User: The target is pantoate--beta-alanine ligase from unclassified Verrucomicrobiota, possibly just one domain of it: MVLHKALLAAANASEKSARDIVDLARKMIGAAPLAQIDYVELVDAETLQPVEMVRPNSLLALAVFFGKTRLIDNILLA

The starting binder is an antibody Fv: VH: QVQLQQPGAELVKPGASVRLSCKASGYTVYDYYLYWVRQRPGQGLQSIGGISFYDGKTNFNERFKTKATLTVDKSSSIAYLQLNSLTSEDSAVYYCTRRLFGIVGRGFAYWGQGTLVTVSA VL: DIQMTQTTSSLSASLGDRVTISCRASQDIGNELNWYQQKPDGTVKLLIYYASNLQSGVSSRFSGSGSGTDYSLTIKNLEQEDIATYFCQQSEGIIKTFGGGTKLEIK

Predicted complex (target, then binder):
Amino acid sequence: MVLHKALLAAANASEKSARDIVDLARKMIGAAPLAQIDYVELVDAETLQPVEMVRPNSLLALAVFFGKTRLIDNILLA
Amino acid sequence: QVQLQQPGAELVKPGASVRLSCKASGYTVYDYYLYWVRQRPGQGLQSIGGISFYDGKTNFNERFKTKATLTVDKSSSIAYLQLNSLTSEDSAVYYCTRRLFGIVGRGFAYWGQGTLVTVSA
Amino acid sequence: DIQMTQTTSSLSASLGDRVTISCRASQDIGNELNWYQQKPDGTVKLLIYYASNLQSGVSSRFSGSGSGTDYSLTIKNLEQEDIATYFCQQSEGIIKTFGGGTKLEIK
Repeated sequence: MVLHKALLAAANASEKSARDIVDLARKMIGAAPLAQIDYVELVDAETLQPVEMVRPNSLLALAVFFGKTRLIDNILLA
Repeated sequence: QVQLQQPGAELVKPGASVRLSCKASGYTVYDYYLYWVRQRPGQGLQSIGGISFYDGKTNFNERFKTKATLTVDKSSSIAYLQLNSLTSEDSAVYYCTRRLFGIVGRGFAYWGQGTLVTVSA
Repeated sequence: DIQMTQTTSSLSASLGDRVTISCRASQDIGNELNWYQQKPDGTVKLLIYYASNLQSGVSSRFSGSGSGTDYSLTIKNLEQEDIATYFCQQSEGIIKTFGGGTKLEIK
């Protein structure tokens, strides 16, 4: 599933800005022809507020439409 | 602060086309869809569709697919709504709007002032 | 597209009243339900998102409830400034559809 692959690729990136992590995930998902991104966001897992840099307890969350179906996935970054 | 700037009014003739602008500022436009909403006089809000600044992908309310075209200019952070083959039925206020940060919610939290389009002979 | 129905098109109430505005979706929308206030001058403001979350800067006199297909907006201690039209909107689908609106008047 491209969503999970995008999350895993982002999780394996280290010392990256939120912009770089989100852009990586968006690029991977955007390659899928039917995908329409709802959101791709990096946040603090407890407060759900945006973070500028990957840090412990960061959550990468995404939602993507494939046709009329919205799929949601996330990964906690260590 | 998030700002969505729209011209106040456009006067156009039947059969013509018009391109409405929405200048976005105060946020990273790449990260959000920009949505358009129509309101005819005395009527409710109607979603037209949305467009991503990231890749230009669009979604349209079925009833607007032939009437409207959405585009973006990434370098200027301007979204455009083009309306074709105008009739008096297209006279309305056209709003651009941006939603909340997605994980928080998907409500339309930021609204432009709206552009009043008047189609008159 | 998901249809949103507000069966009450207008509602009349007195200052200080508690009013409830109903909204129904044509299918389960998983609490992806938002409420908006449109003042007579055309200004639109988000009040409630995800069925029950109060938007920042919105009076606690407003609250949202419901689930599945049936949702409600409640306004407590009605004030003159609450004269407006209230719209529900679903954000579950790719197309974000609005209800027809409920116009609130103070008698």

How does it sit on the target?

Advisor: Every structure and binding change here is a computational prediction, not an observation. Numbering is sequential along each chain.

Heavy-chain Y33, R99, G102 and I103 hydrogen-bond along a target strand, at I37, D38 and E41, with heavy-chain F101 packed alongside. Heavy-chain Y54 rests on target R26, in a helix, and heavy-chain D31 forms a salt bridge with target R19. Light-chain I94 lies against target Q36 and F65, while light-chain E32 and E92 both pair with target R70.

User: What happens to affinity when light-chain E92V is introduced?

Advisor: Predicted affinity holds steady. This CDR-L3 glutamate gives up its salt bridge with target R70, and valine only grazes target F65 and R70. The bridge seems dispensable, perhaps because light-chain E32 also pairs with that arginine. The starting design remains the parent, the best so far.

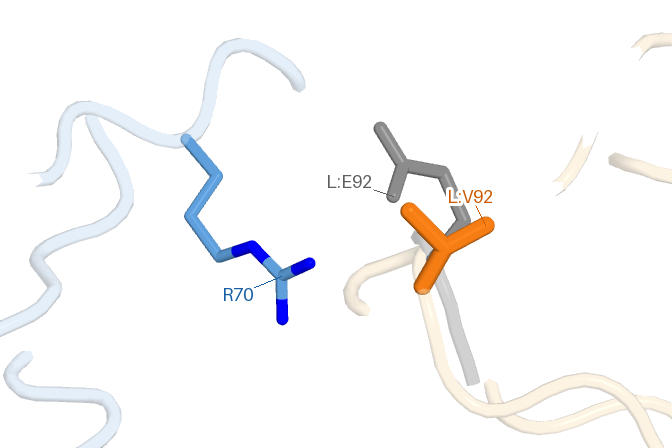
Light-chain E92V beside target R70, with the old side chain gray, the new one orange and target residues blue. Each close-up shows one of several predicted models, with close polar atoms joined by dashes; some don't hold up in repeat predictions, and the text doesn't count them.

User: Does heavy-chain Y54G with light-chain I94V reduce binding?

Advisor: Yes, it reduces predicted binding, and the parent stays. In the parent, the CDR-H2 tyrosine lies against target R26 and the CDR-L3 isoleucine against target Q36 and F65. Shrinking both plausibly costs packing, but the variant has no reliable modelled position, and neither mutation can be blamed alone.

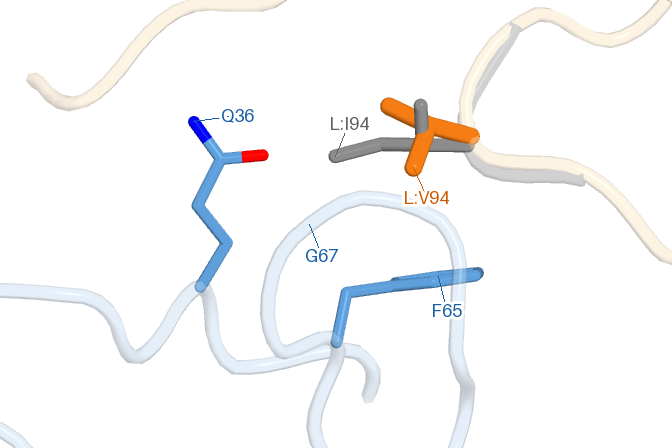
Light-chain I94V with target Q36, F65 and G67.

User: Any binding penalty from heavy-chain T28N/Y33E?

Advisor: None is predicted, and no bonus either. In CDR-H1, either residue at position 28 only brushes target R19. Glutamate at 33 loses the tyrosine's hydrogen bond to the target I37 backbone, while heavy-chain R106 gains a salt bridge with target D38, which may compensate. The parent is unchanged.

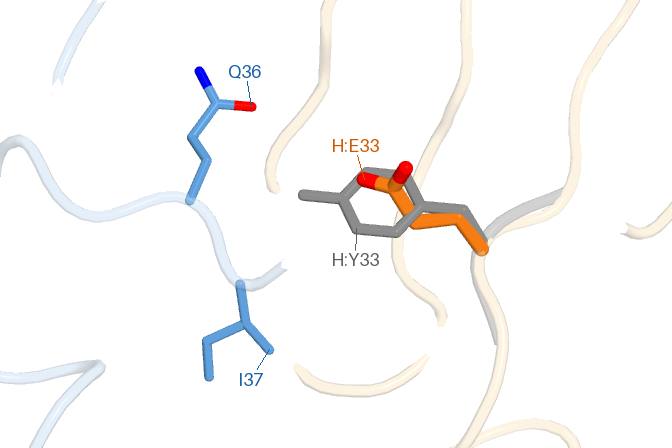
Heavy-chain Y33E with target Q36 and I37.

User: Judge the heavy-chain D31F/R106K variant: does binding drop?

Advisor: Yes, predicted binding drops, so neither mutation is kept. Phenylalanine cannot make the CDR-H1 aspartate's salt bridge with target R19, and lysine retains the positive charge that CDR-H3 holds near target R70 in the parent. The variant cannot be placed with confidence, so the cause remains uncertain.

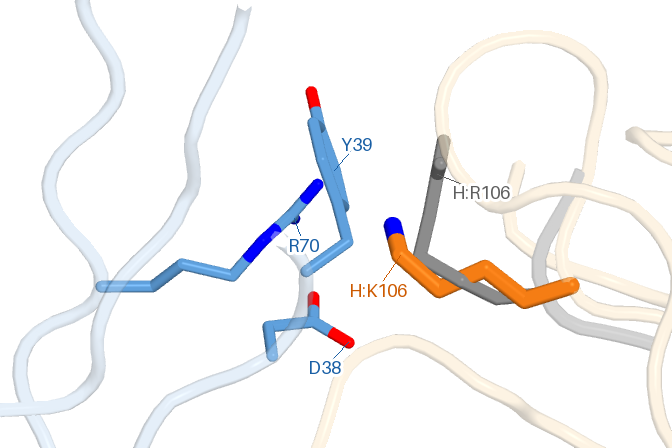
Heavy-chain R106K with target D38, Y39 and R70.

User: Is complex formation favoured or disfavoured by heavy-chain V29F?

Advisor: Favoured, in the prediction. The CDR-H1 valine has no consistent contact, whereas the larger phenylalanine reaches target A18, R19 and V22. Heavy-chain Y30, Y32 and I103 gain packing against target E41, R26 and Y39 respectively, though heavy-chain F101 leaves target V43. The benefit may come from this wider resettling as much as from the ring. This variant becomes the parent.

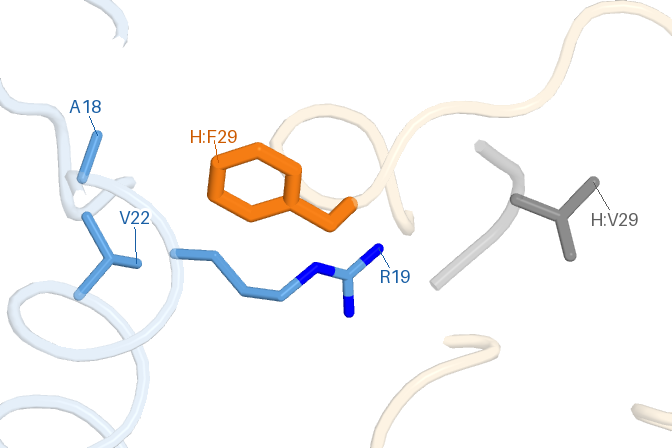
Heavy-chain V29F with target A18, R19 and V22, the old binder overlaid on the new pose.

User: What happens to affinity with heavy-chain F29S and light-chain N53R?

Advisor: Computed affinity stays about level. Serine loses the ring's contacts with target A18, R19 and V22, and the CDR-L2 position engages nothing before or after. Heavy-chain Y30 moves from target E41 to R19 and heavy-chain N59 bonds to target Q36, possibly offsetting losses here and in CDR-H3. The ring thus looks replaceable, but the parent keeps it.

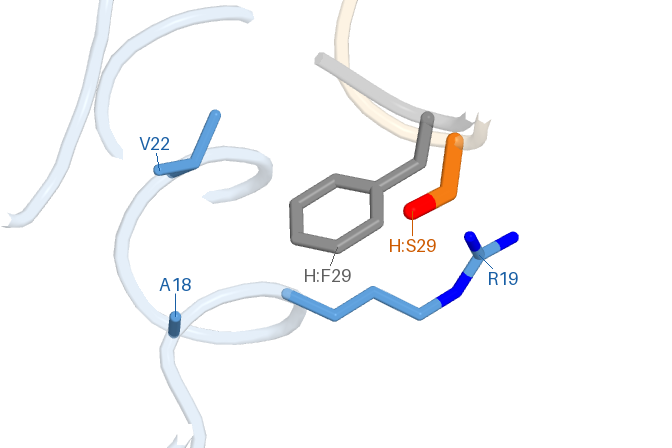
Heavy-chain F29S with target A18, R19 and V22.

User: Does heavy-chain S52N/I103V reduce binding?

Advisor: No, it increases predicted binding, and both mutations carry forward. In CDR-H2, asparagine just reaches target I37, where serine had no stable contact. In CDR-H3, valine keeps the packing against target Y39 and E41 and the backbone hydrogen bond to E41, but loses target V43 and A61. These contacts do not explain the gain.

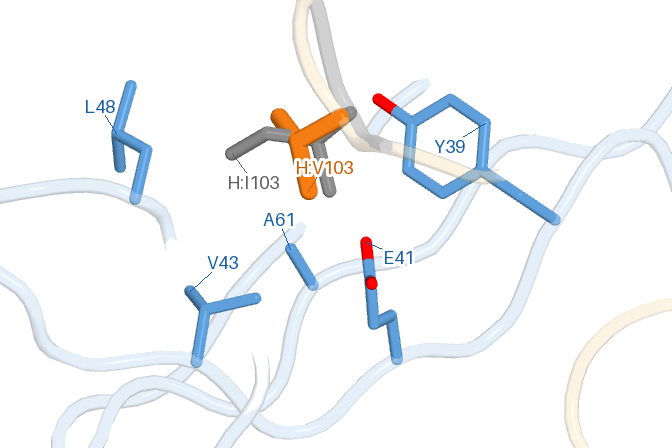
Heavy-chain I103V with target Y39, E41, V43, L48 and A61.

User: Any binding penalty from heavy-chain V104L with light-chain E92M?

Advisor: None; the prediction is a bonus, making this the parent. The longer leucine in CDR-H3 settles against target L48, which valine only skimmed. Methionine trades the salt bridge with target R70 for faint contact with target F65 and R70. Better hydrophobic packing is a plausible reason, though the two mutations are not separated.

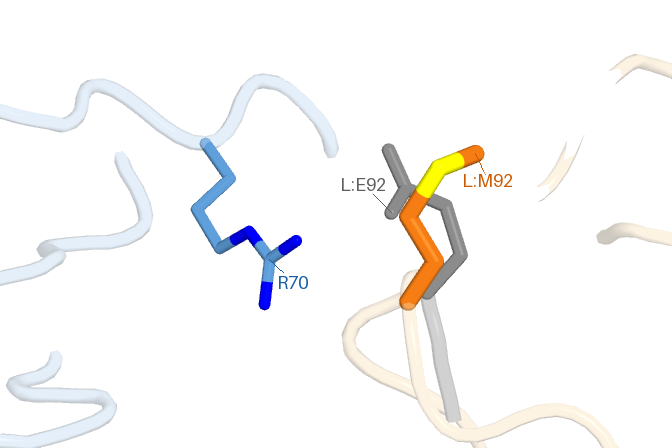
Light-chain E92M with target R70.

User: Judge the heavy-chain F101G variant: does binding drop?

Advisor: Yes, predicted binding drops sharply. The CDR-H3 ring covers target E41 and P50, whereas glycine hardly reaches E41. Heavy-chain R99 also loses its hydrogen bond to the target D38 backbone, and CDR-H1 contacts shift. The phenylalanine probably both fills space and steadies its loop, which flexible glycine would do poorly. The parent stands.

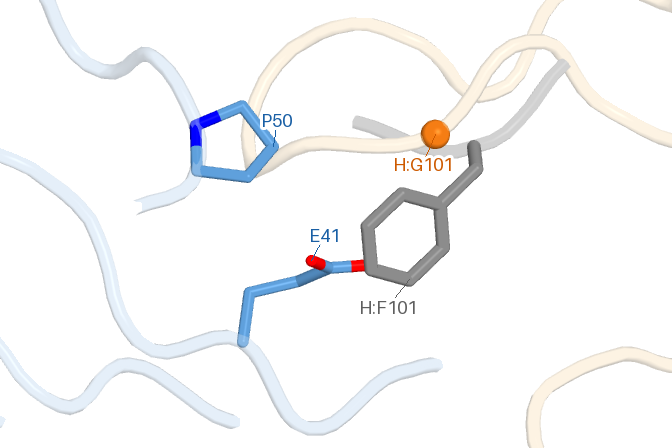
Heavy-chain F101G with target E41 and P50.

User: Is complex formation favoured or disfavoured by heavy-chain D31N with light-chain G93Y?

Advisor: Disfavoured, by the computation. Asparagine loses the aspartate's marginal contact with target R26, and neighbouring heavy-chain Y30 loses its backbone hydrogen bond to that arginine. The CDR-L3 tyrosine adds bulk yet only brushes target F65 and K68. Either the lost charge or the added bulk could be responsible, and neither mutation is kept.

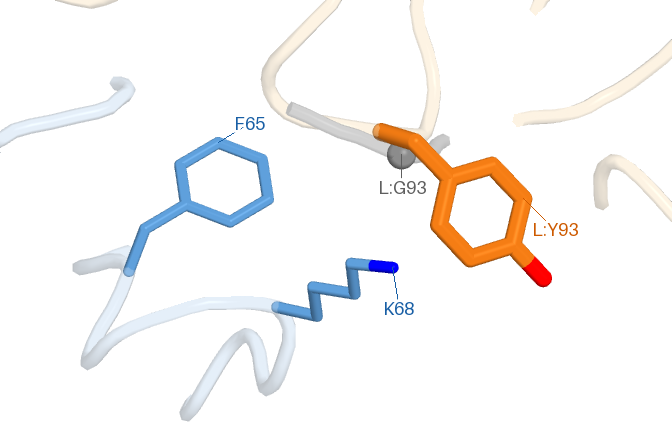
Light-chain G93Y with target F65 and K68.

User: What happens to affinity when heavy-chain Y33N and light-chain M92E are introduced?

Advisor: Predicted affinity falls steeply. Asparagine keeps the tyrosine's hydrogen bond to the target I37 backbone, and glutamate restores the salt bridge with target R70. Elsewhere, however, heavy-chain R99 loses its salt bridge with target D38, and CDR-H1 rearranges around target R19 and R26. These indirect changes may matter, but cannot be assigned to either mutation. The parent stays.

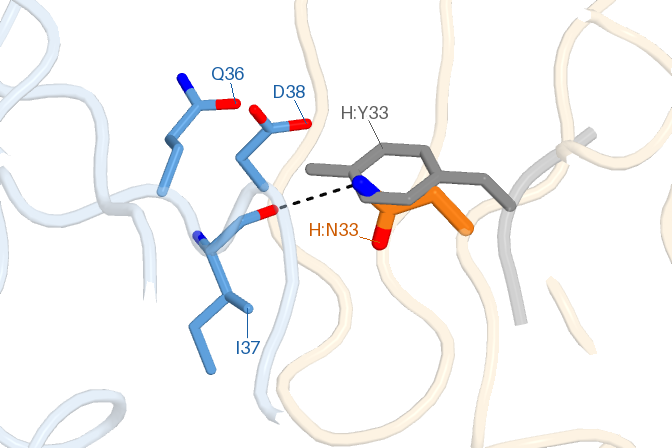
Heavy-chain Y33N with target Q36, I37 and D38.

User: Does heavy-chain R106Y with light-chain M92E reduce binding?

Advisor: Yes, it reduces modelled binding, so the pair is set aside. The CDR-H3 arginine pairs with target D38 and lies against Y39, despite the like charge of target R70 nearby. Tyrosine packs against all three and hydrogen-bonds to D38 and R70, while glutamate regains its bridge to R70. The added contacts may not make up for the lost charge pairing with target D38.

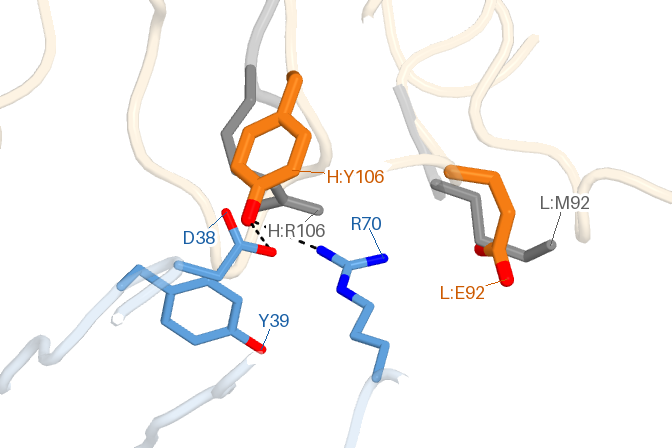
Heavy-chain R106Y and light-chain M92E with target D38, Y39 and R70.

User: Any binding penalty from heavy-chain R106Y alone?

Advisor: Yes, a predicted penalty. Here tyrosine makes no lasting contact, so the salt bridge with target D38 and the packing against target Y39 go unreplaced. Both tyrosine variants suggest that arginine's contacts in this parent outweigh any repulsion from target R70. Arginine stays.

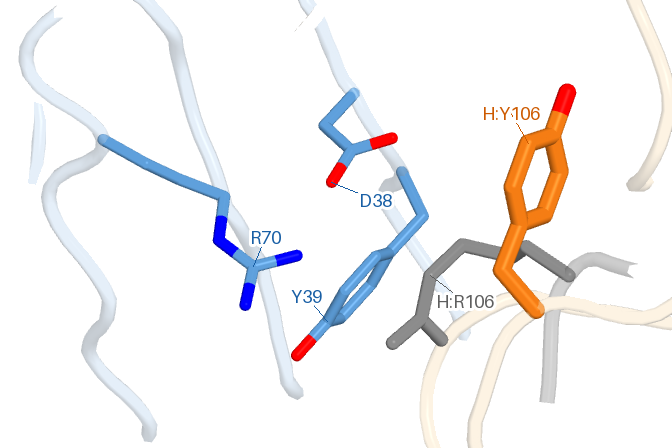
Heavy-chain R106Y with target D38, Y39 and R70.

User: Judge the heavy-chain Y32D/Y54F variant: does binding drop?

Advisor: No, predicted binding climbs, and this becomes the parent. In CDR-H1, neither residue at position 32 holds a contact. In CDR-H2, phenylalanine keeps the packing against target R26 and extends it to D23, so a ring without the hydroxyl may suit this helix. Heavy-chain F29 also shifts toward target P50 and E52, while heavy-chain Y30 and V103 lose backbone hydrogen bonds. Neither mutation can take sole credit.

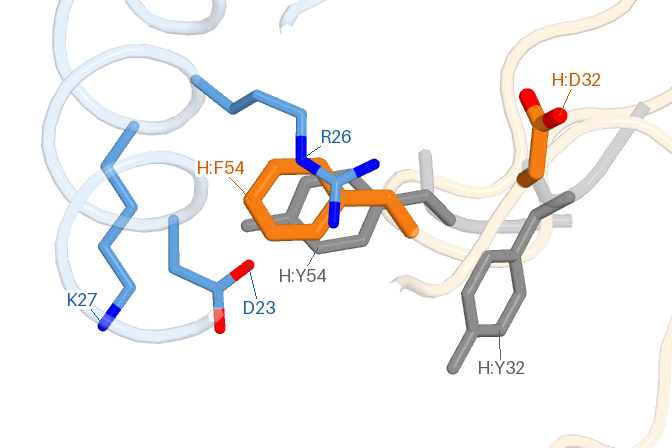
Heavy-chain Y32D/Y54F with target D23, R26 and K27.

User: Is complex formation favoured or disfavoured by heavy-chain R99H/G102N?

Advisor: It is predicted to be disfavoured. In CDR-H3, arginine holds target D38 by a salt bridge and a hydrogen bond to its backbone; the shorter, mostly neutral histidine does neither. Asparagine preserves glycine's backbone bond to target E41. Losing arginine is the likelier cause, though it is not isolated, and new contacts from heavy-chain V103 and R106 do not rescue the variant. The parent is retained.

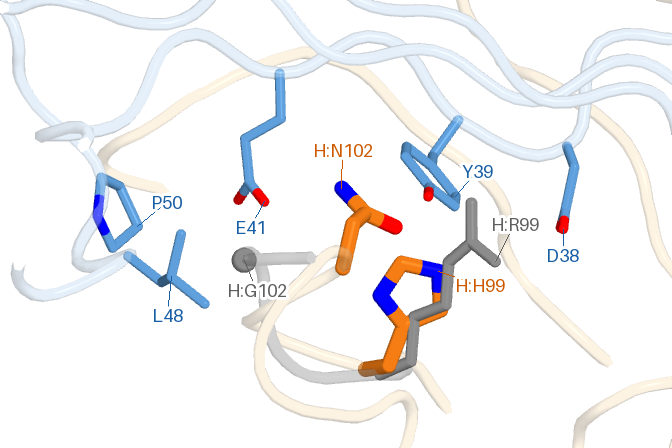
Heavy-chain R99H/G102N with target D38, Y39, E41, L48 and P50.

User: What happens to affinity with heavy-chain Y33N alone?

Advisor: Predicted affinity rises, giving a new parent. Tyrosine packs against target I37 and bonds to its backbone; asparagine's compact amide bonds to the backbone of both I37 and D38. Heavy-chain D32 gains a salt bridge with target R26, and heavy-chain Y30 engages target P50 and E52 as heavy-chain F29 loses contacts. The earlier steep fall involved light-chain M92E and a different parent, so context appears to matter.

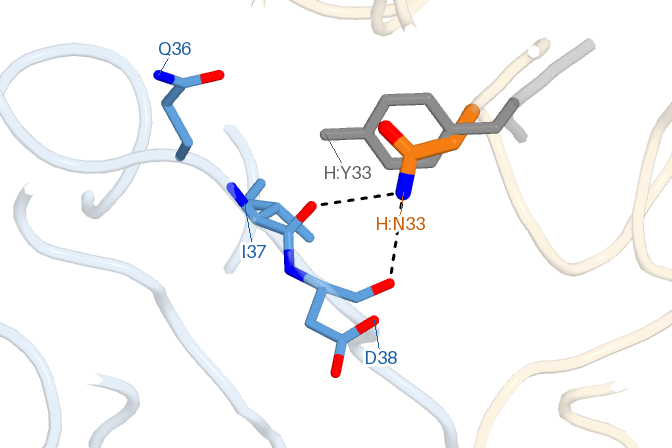
Heavy-chain Y33N with target Q36, I37 and D38.

User: Does heavy-chain G102L reduce binding?

Advisor: No, binding is expected to hold. The backbone hydrogen bond from this CDR-H3 position to target E41 disappears, and leucine only skims target E41, Q49 and P50. Heavy-chain V103 shifts from target Y39 to V43, and heavy-chain Y30 loses its bond to target E52. The contacts leave it unclear why these losses are tolerated. The parent keeps glycine.

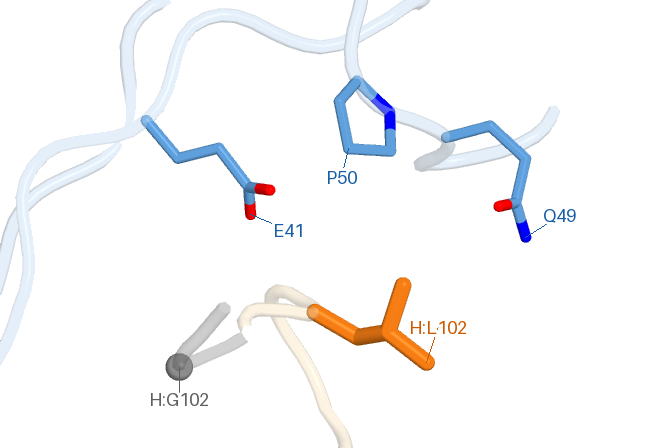
Heavy-chain G102L with target E41, Q49 and P50, the old binder overlaid on the new pose.

User: Any binding penalty from heavy-chain T28S/N33Y?

Advisor: Yes, a computed penalty, so the parent stands. Heavy-chain position 28 has no firm contact either way. Tyrosine regains packing against target I37 but loses the bond to the D38 backbone, and light-chain K96 loses its salt bridge with target D38. This fits a preference for asparagine in this setting, although serine may contribute.

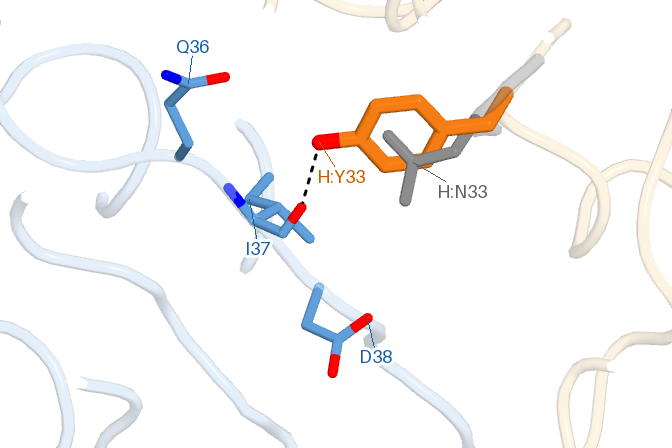
Heavy-chain N33Y with target Q36, I37 and D38.

User: Which design is best overall?

Advisor: The one carrying heavy-chain V29F/Y32D/Y33N/S52N/Y54F/I103V/V104L and light-chain E92M. Its predicted binding is far better than the starting design's, and its interface is modelled with confidence.

Its sequence is: VH: QVQLQQPGAELVKPGASVRLSCKASGYTFYDDNLYWVRQRPGQGLQSIGGINFFDGKTNFNERFKTKATLTVDKSSSIAYLQLNSLTSEDSAVYYCTRRLFGVLGRGFAYWGQGTLVTVSA VL: DIQMTQTTSSLSASLGDRVTISCRASQDIGNELNWYQQKPDGTVKLLIYYASNLQSGVSSRFSGSGSGTDYSLTIKNLEQEDIATYFCQQSMGIIKTFGGGTKLEIK

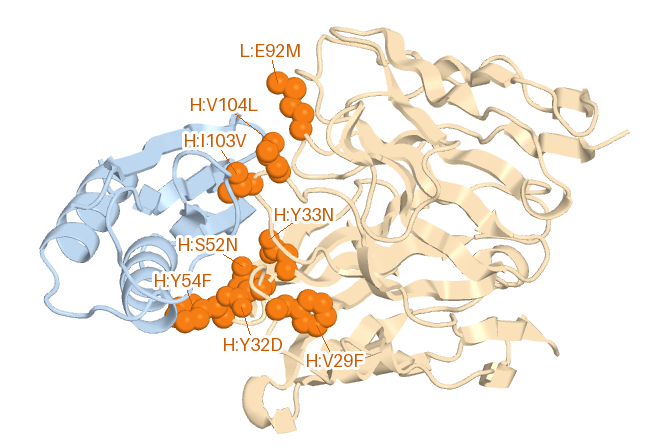
The whole final complex, with the target pale blue, the binder pale orange and side chains that differ from the start as orange spheres.

User: What does this target want from a binder?

Advisor: The predictions favour polar partners for the target strand around I37 and D38. Heavy-chain N33 bonds to its backbone, while positive heavy-chain R99 and light-chain K96 pair with the aspartate. Further along, they favour hydrophobic packing: an aromatic ring at heavy-chain 101 against target P50, and aliphatic heavy-chain V103 and L104 around target Y39, E41 and L48.

At the target helix, the favoured design sets a ring, heavy-chain F54, and an acid, heavy-chain D32, against target R26. Heavy-chain K57 bonds to the nearby target backbone, light-chain I94 covers target Q36 and F65, and light-chain E32 pairs with target R70, which appears to need no second acid at light-chain 92.

The predictions argue against glycine at heavy-chain 101 and tyrosine at heavy-chain 106. Less certainly, since the evidence comes from paired mutations, they discourage removing the ring at heavy-chain 54 or the arginine at heavy-chain 99. Extra contacts alone do not ensure better predicted binding, and a mutation that fares badly in one combination can help in another.